# A minibinder against a Parabasalia RanBP1 domain containing protein

Target sequence, possibly a single domain of the protein: MSISSESNEPLPEEFPPIAEVPNADTDEEELFANKAILFIFNREKNEWIDRGTGELKILKNPDTGYVRIIMRQNQTYVVRANHQIPYLGSLHVLDETNREFSWTAYDFTDTKEPENREMFAVRFSLPDIATAFKTAFEAGQAANKELMDN

Starting binder, 68 residues: QREPFFSNPKNRQYLYLFLGQLASVLEDGESSPAARARAIRRLRELLPRATTAEDRRAIERILRRFEQ

Computed backbone of the complex, before any changes:
Amino acid sequence: MSISSESNEPLPEEFPPIAEVPNADTDEEELFANKAILFIFNREKNEWIDRGTGELKILKNPDTGYVRIIMRQNQTYVVRANHQIPYLGSLHVLDETNREFSWTAYDFTDTKEPENREMFAVRFSLPDIATAFKTAFEAGQAANKELMDN
Amino acid sequence: QREPFFSNPKNRQYLYLFLGQLASVLEDGESSPAARARAIRRLRELLPRATTAEDRRAIERILRRFEQ
């Protein structure tokens, strides 16, 4: 029983090969990609705010080796999350169905102020998809830690 | 590698991604003193490679926040 209203976008459900869709990640290695609902935590209201629904990807830069999350909203491709996977900090499981996680990151999406610290949450449609996300997230975190530690 | 890469205008978005990672390391109470020192050193190394005043100010803001 889905709560998500991700259905019926005119765009393909599967993200096409990077070369076919113009975006900033065309030469990055895709470690994970799937539809997701993104949330941002509003500390003043103490509640999660819907940030958008679309394709969330975990990408590795072939030149630097750093791993980032990017999420683009369906239809418009407006960027809703864009940040390197945090060097430290845990990916928190939010729900008993293992479909929702949260993390904190310094996000680059809408501003030129790299100190924009945001708490994100993501929801996937199936636990297996969420497990793949978690695996890729944690692998990216380890890779970024190694690069930061030299 | 990272310094030459970020000086290229095509790669400026990766500068801010990297700045965010450095800021995350510096804010995290679990970061070792060595990790913090490396993050500060990397920020200082990026200053002369900033391609715009806006980019330089972003780097300086992080340094001011976390340097003692």
């Amino acid at each position: 029983m889905s709560i998500s209203s991700e259905s019926n976008e005119p765009l393909p459900e599967e993200f096409p090969p990077i070369a076919e869709v113009p975006n900033a990640d065309t030469d990055e290695e895709e470690l994970f990609a799937n539809k997701a609902i993104l949330f941002i935590f509003n500390r003043e209201k103490n509640e999660w705010i819907d940030r958008g629904t679309g394709e969330l990807k975990i990408l590795k830069n072939p030149d630097t080796g750093y791993v980032r999350i990017i999420m683009r909203q369906n239809q418009t491709y407006v960027v809703r999350a864009n940040h390197q996977i945090p060097y430290l900090g845990s990916l928190h499981v939010l729900d008993e169905t293992n479909r929702e996680f949260s993390w904190t990151a310094y996000d680059f999406t809408d501003t030129k102020e790299p100190e924009n610290r945001e708490m994100f949450a993501v929801r996937f449609s199936l636990p297996d998809i969420a497990t793949a996300f978690k695996t890729a997230f944690e692998a990216g975190q380890a890779a970024n830690k190694e690069l930061m530690d030299n | 590698q990272r310094e030459p890469f970020f000086s290229n205008p095509k790669n400026r978005q990766y500068l801010y991604l990297f700045l965010g990672q450095l800021a995350s390391v510096l804010e995290d109470g679990e970061s070792s003193p060595a990790a913090r020192a490396r993050a500060i050193r990397r920020l200082r190394e990026l200053l002369p490679r900033a391609t715009t005043a806006e980019d330089r100010r972003a780097i300086e803001r992080i340094l001011r926040r976390f340097e003692q």

The site combines strand residues of the target (Tyr66, Asn82 to Gln84, Tyr106), loops around Tyr87 and from Lys112 to Glu115, and a helix end at Leu147 to Asp149. The binder lays its second helix across the middle, with its other helices at the edges. All structures here are predicted, and every verdict on binding is computed from them, not measured.

Each step makes one or more replacements in the incumbent, the best binder up to that point.

## The Pro114 loop and the start of the second helix

With tryptophan in place of Ala58, the binder comes out behind the starting design in the prediction. Ala58, in the fourth helix, rests against target Pro114, whereas the variant has no reliable placement. The gap is probably too tight for an indole ring.

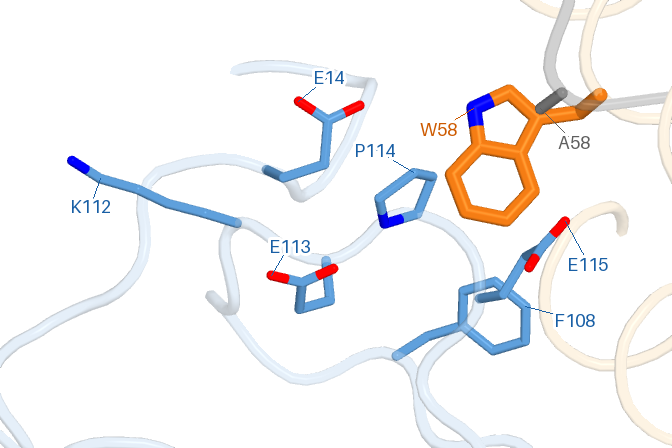
Tryptophan in place of Ala58 near target Lys112 to Glu115, with the old side chain gray, the new one orange and target residues blue. Dashes in these pictures mark polar contacts in a single prediction; some don't hold up in repeat predictions, and the text doesn't count them.

Proline in place of Tyr14, valine in place of Leu17 and arginine in place of Glu54 together come out far behind. Originally, Tyr14 hydrogen-bonds to target Glu28, Leu17 lies on target Asn82 to Gln84, and Glu54 forms a salt bridge with target Lys112. The variant cannot be docked with confidence. A strained helix, poorer packing or charge repulsion could each be responsible.

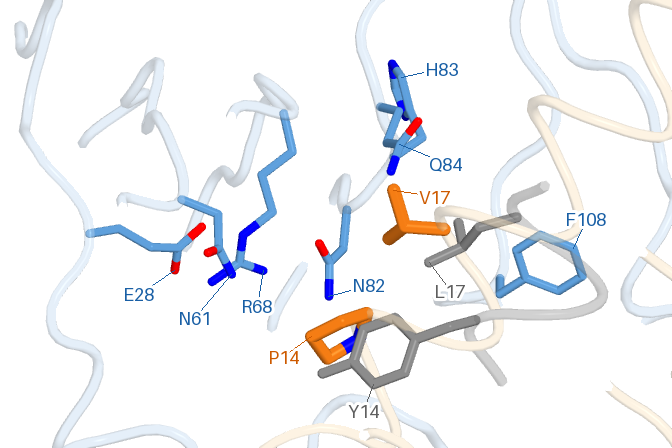
Proline in place of Tyr14 and valine in place of Leu17, with target Glu28, Asn61 and Asn82 to Gln84.

The next step puts tyrosine in place of Phe5 and glycine in place of Gln13, and comes out ahead in the prediction, becoming the incumbent. In the first helix, Phe5 touches target Asp63 and Thr64, while Tyr5 keeps only Asp63. Position 13 is marginal to the interface before and after. Elsewhere, binder Arg61 switches its salt bridge from target Glu115 to Glu113. These contacts do not explain the gain or assign it to either replacement.

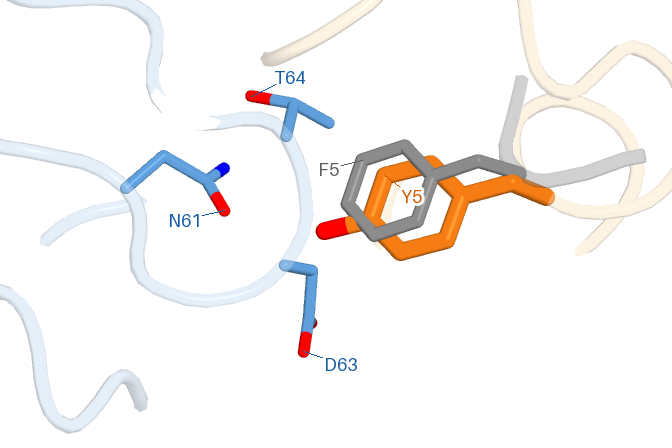
Tyrosine in place of Phe5, beside target Asn61, Asp63 and Thr64.

Aspartate in place of Tyr14 also comes out ahead and is kept. The tyrosine now lies on target Pro22 and Asn61, whereas aspartate only grazes Asn61. Binder Gln21 gains a hydrogen bond to target Gln84, though Leu22 loses target Met148 and Glu27 loses its salt bridge to target Arg117. The ring appears dispensable, but the source of the benefit is unclear.

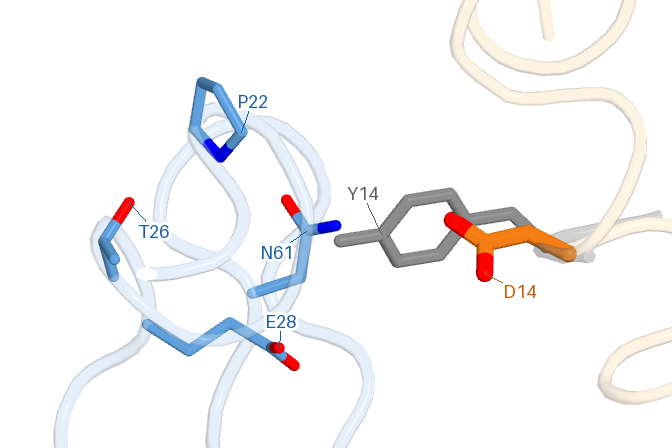
Aspartate in place of Tyr14, with target Pro22, Thr26, Glu28 and Asn61.

## The central strands and the Met148 edge

Methionine in place of Gln1 with aspartate in place of Tyr16 comes out far behind the incumbent, and no dependable complex emerges. Gln1 has no lasting contact, while Tyr16 leans on target Phe108 and Lys112. Trading that aromatic surface for a short acid is the likelier cause, although it is not tested alone.

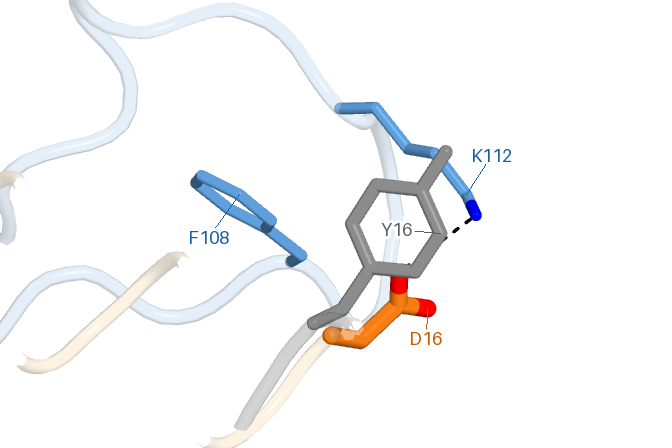
Aspartate in place of Tyr16, near target Phe108 and Lys112.

The prediction puts lysine in place of Arg2 plus proline in place of Arg42 far behind, with the binder's position uncertain. The arginines donate hydrogen bonds to the target backbone, Arg2 at Leu147 and Arg42 at Met148. Lysine keeps the charge, but proline cannot offer such a bond and may also kink the third helix.

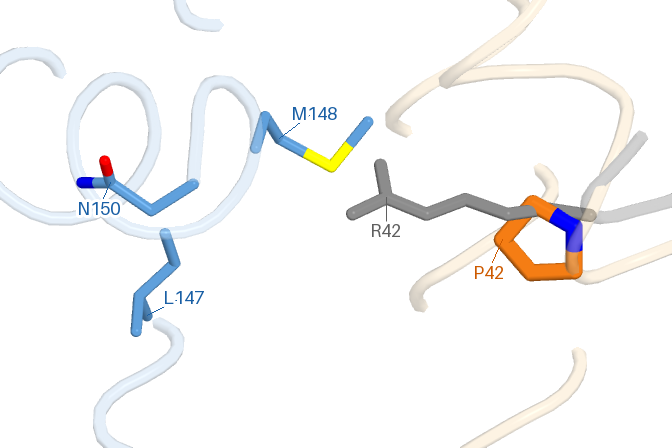
Proline in place of Arg42, laid onto the earlier design's pose beside target Leu147, Met148 and Asn150.

Isoleucine in place of Leu17, methionine in place of Ala35 and asparagine in place of Asp55 come out far behind as a set. Leu17 sits on target Arg68, Asn82 and His83, while the other two merely brush target Tyr87 and Lys112, respectively. The variant finds no convincing fit. Isoleucine branches closer to the backbone than leucine and may suit this spot poorly, but it shares the step with other changes.

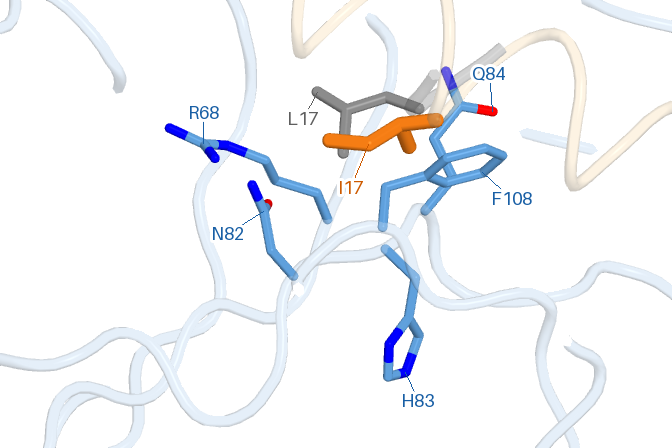
Isoleucine in place of Leu17, with target Arg68, Asn82 to Gln84 and Phe108.

On its own, histidine in place of Leu17 comes out far behind in the prediction. Leucine's packing on the target strands gives way to an unreliable complex. Taken with the valine and isoleucine variants, this suggests a spot that needs leucine's shape as well as its nonpolar character.

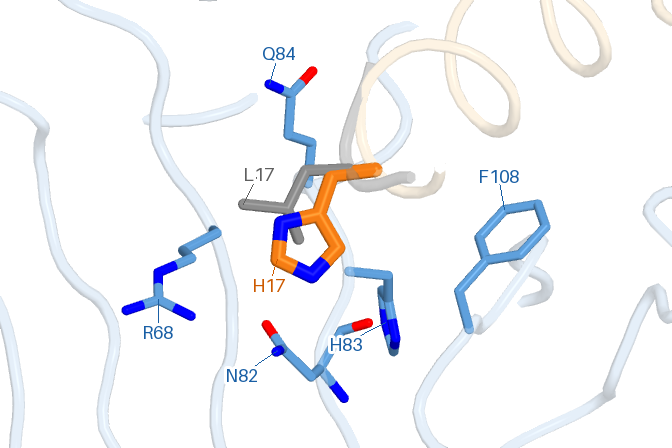
Histidine in place of Leu17, facing target Arg68 and Asn82 to Gln84.

Lysine in place of Arg38 and glutamate in place of Arg42 leave the binder behind the incumbent. Both arginines hydrogen-bond to the backbone of target Met148, and Arg38 also pairs with target Asp149. Lys38 touches Met148 and bonds to the target backbone at Leu147 and Asn150, but lacks the salt bridge, and Glu42 makes no stable contact. The exposed carbonyls and acid at this helix end plausibly favor arginine over glutamate.

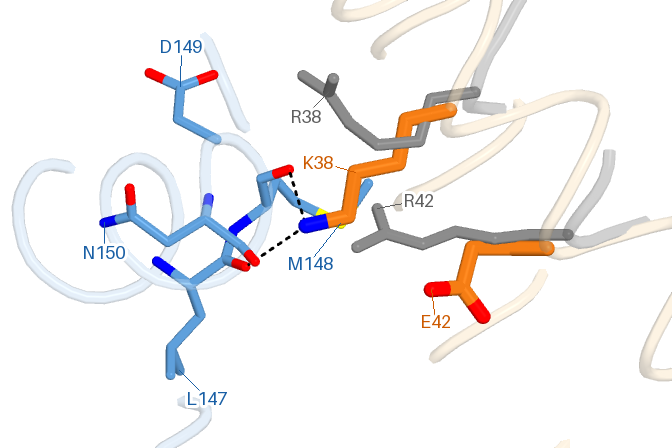
Lysine in place of Arg38 and glutamate in place of Arg42, with target Leu147 to Asn150.

## The Tyr106 patch and the rim

A step with aspartate in place of Gly20, proline in place of Glu27 and asparagine in place of Ser31 comes out far behind, without a trustworthy binding arrangement. Gly20 lies just off target Tyr106 and Phe108, Glu27 hydrogen-bonds to Tyr106 and touches target Arg117, and Ser31 skims target Leu88. Aspartate may crowd the aromatic rings, while proline removes the hydrogen bond and may distort the helix. Their effects cannot be separated.

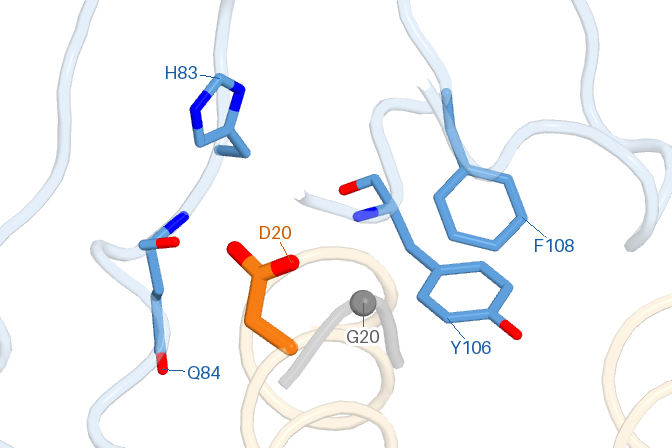
Aspartate in place of Gly20, laid onto the earlier design's pose near target His83, Gln84, Tyr106 and Phe108.

Threonine in place of Tyr5 comes out far behind in the prediction. In the incumbent, the ring now rests on target Thr64, which threonine scarcely reaches. Phenylalanine also makes that contact, so aromatic reach may matter here, though the setback is large for so small a change in contacts.

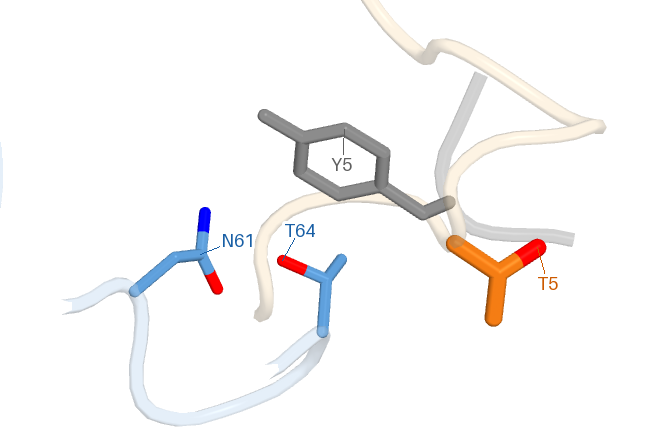
Threonine in place of Tyr5, beside target Asn61 and Thr64.

With arginine in place of Glu27, the design comes out far behind. Glutamate's hydrogen bond to target Tyr106 and contact with target Arg117 dwindle to a faint touch on Tyr106. The binder shifts, and its fourth helix loses contacts with target Lys112, Glu113 and Pro114. Repulsion from Arg117 is a reasonable explanation.

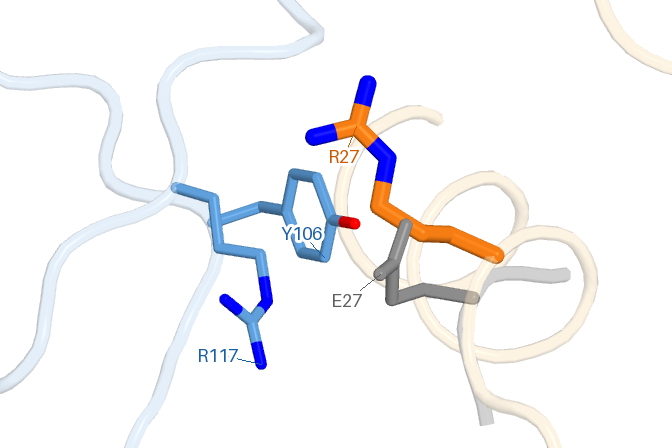
Arginine in place of Glu27, with target Tyr106 and Arg117.

Glutamine in place of Glu54 comes out behind. The salt bridge to target Lys112 disappears, glutamine finds no steady partner, and binder Tyr16 also lets go of the lysine. A restored bridge from binder Glu27 to target Arg117 does not make up for it. Since the two side chains are similar in size, the negative charge is probably what counts.

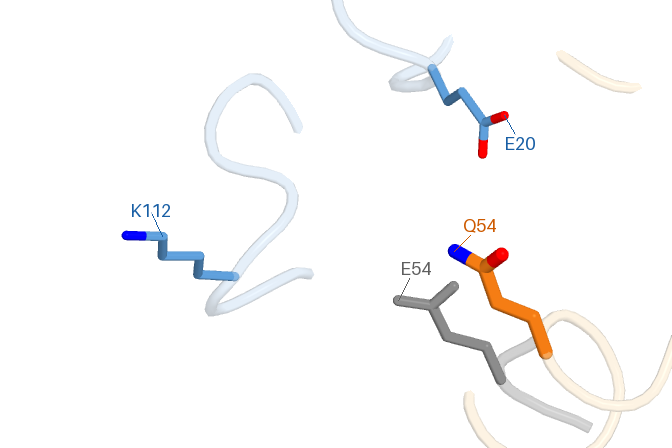
Glutamine in place of Glu54, near target Glu20 and Lys112.

## Along the second helix

Glycine in place of Leu17, paired with tyrosine in place of Phe66, comes out far behind and cannot be placed reliably. Binder Phe66 hardly meets target Tyr106, whereas glycine removes the whole side chain covering target Arg68, Asn82 and His83. That loss is the stronger suspect, in keeping with the other replacements of Leu17.

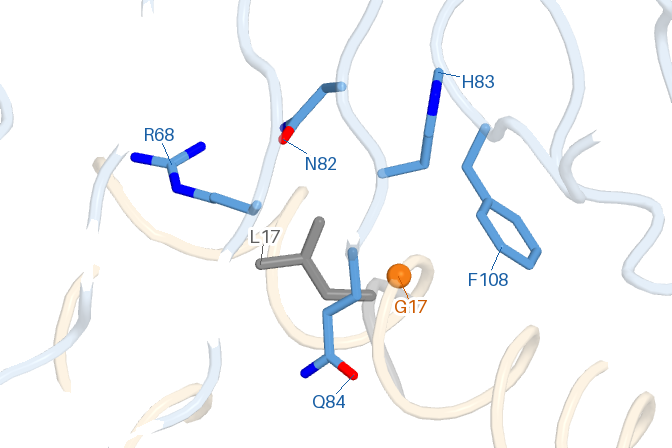
Glycine in place of Leu17, with target Arg68, Asn82 to Gln84 and Phe108.

Tyrosine in place of Arg2, leucine in place of Gln21 and proline in place of Gly29 come out ahead in the prediction, and all are carried forward. Tyr2 gives up the bond to target Leu147, and position 29 stays off the interface. Gln21 hydrogen-bonds to target Gln84 and the backbone of Ile85 and Tyr87. Leu21 instead nestles among target Tyr66, Gln84, Pro86, Tyr87, Asn144 and Met148. Binder Ser24 now bonds to the Tyr87 backbone, and Leu22 regains Met148. Nonpolar filling of this pocket may well help, but no variant isolates it.

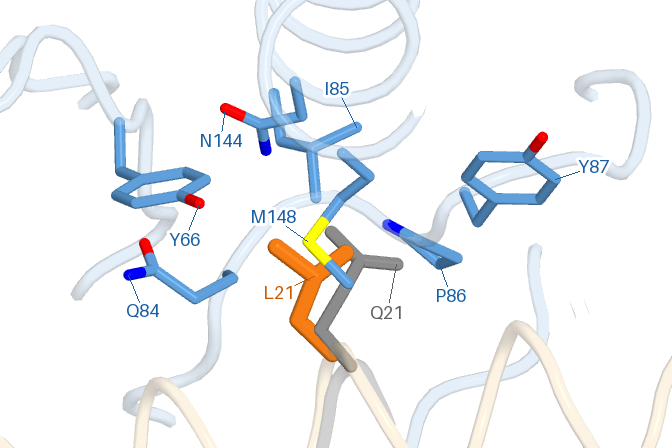
Leucine in place of Gln21, among target Tyr66, Gln84 to Tyr87, Asn144 and Met148.

Leucine in place of Ala23 comes out ahead and gives a new incumbent. Alanine touches only target Tyr106, while leucine extends to target Phe108 and Pro114 as well. Binder Arg61 adds a salt bridge to target Glu115, and Glu27 loses its polar bonds to target Tyr106 and Arg117. Better burial of the nonpolar patch seems to outweigh that loss.

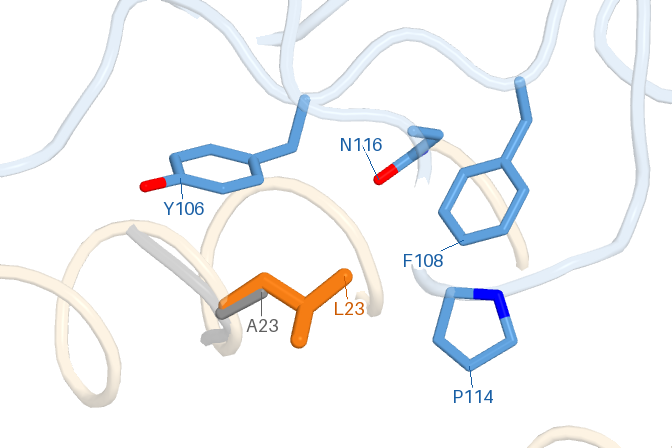
Leucine in place of Ala23, with target Tyr106, Phe108, Pro114 and Asn116.

Tyrosine in place of Phe18 comes out about level in the prediction and is not adopted. Either ring lies against target Tyr66, and binder Val25 takes over from Leu22 in touching target Met148. The hydroxyl appears to add little.

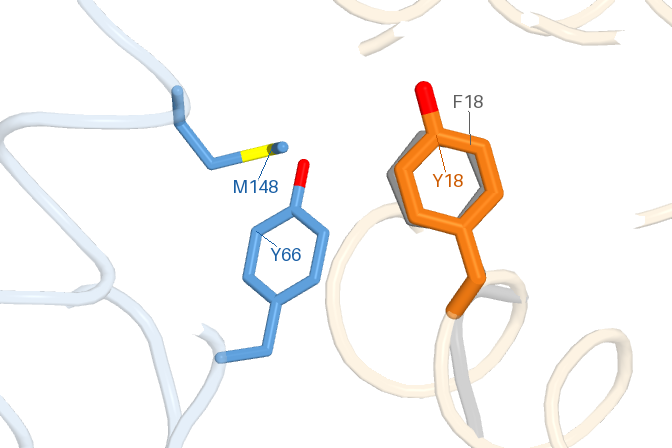
Tyrosine in place of Phe18, beside target Tyr66 and Met148.

Arginine in place of Tyr16, lysine in place of Phe18 and glutamate in place of Leu19 come out far behind, with no credible complex. Tyr16 and Leu19 cover target Phe108, Tyr16 also touches target Lys112, and Phe18 meets target Tyr66. Burying charges against these rings is probably costly, though no single replacement can be blamed.

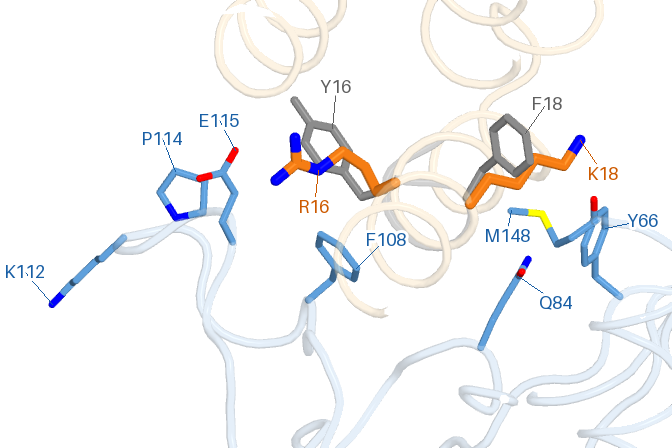
Arginine in place of Tyr16 and lysine in place of Phe18, with target Tyr66, Phe108 and Lys112 among the residues drawn.

## The resulting interface

The best design carries Tyr2, Tyr5, Gly13, Asp14, Leu21, Leu23 and Pro29. It comes out far ahead of the start, with a confidently predicted interface.

Its sequence: QYEPYFSNPKNRGDLYLFLGLLLSVLEDPESSPAARARAIRRLRELLPRATTAEDRRAIERILRRFEQ

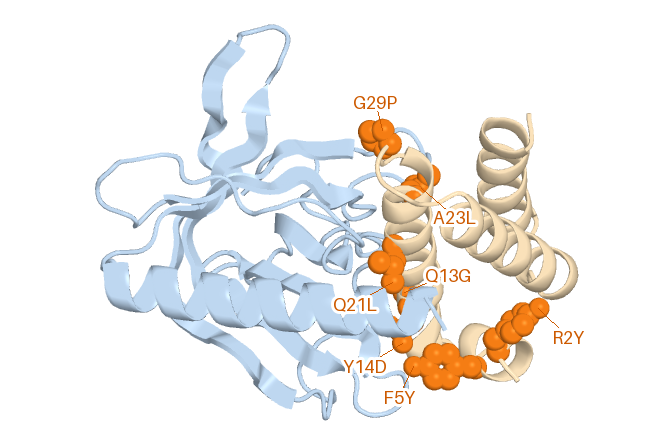
The whole final complex, target pale blue and binder pale orange, with side chains that differ from the start as orange spheres.

The predictions favor a largely nonpolar second helix. Leu17 covers target Arg68 and Asn82 to Gln84, Leu21 fills the pocket between target Tyr66, Tyr87 and Met148, and Leu23 spans target Tyr106, Phe108 and Pro114. Aromatic residues suit binder positions 16 and 18, as well as position 5 beside target Thr64.

At the edges, they favor complementary charges: binder Arg38 and Arg42 at the target's Leu147 to Asp149, Glu54 against target Lys112, and Arg61 facing target Glu113 and Glu115. They argue against replacing Leu17, a bulky ring at position 58, threonine at 5 and arginine at 27. On weaker evidence from combined replacements, they also disfavor prolines in the contacting helices and charges on the nonpolar face.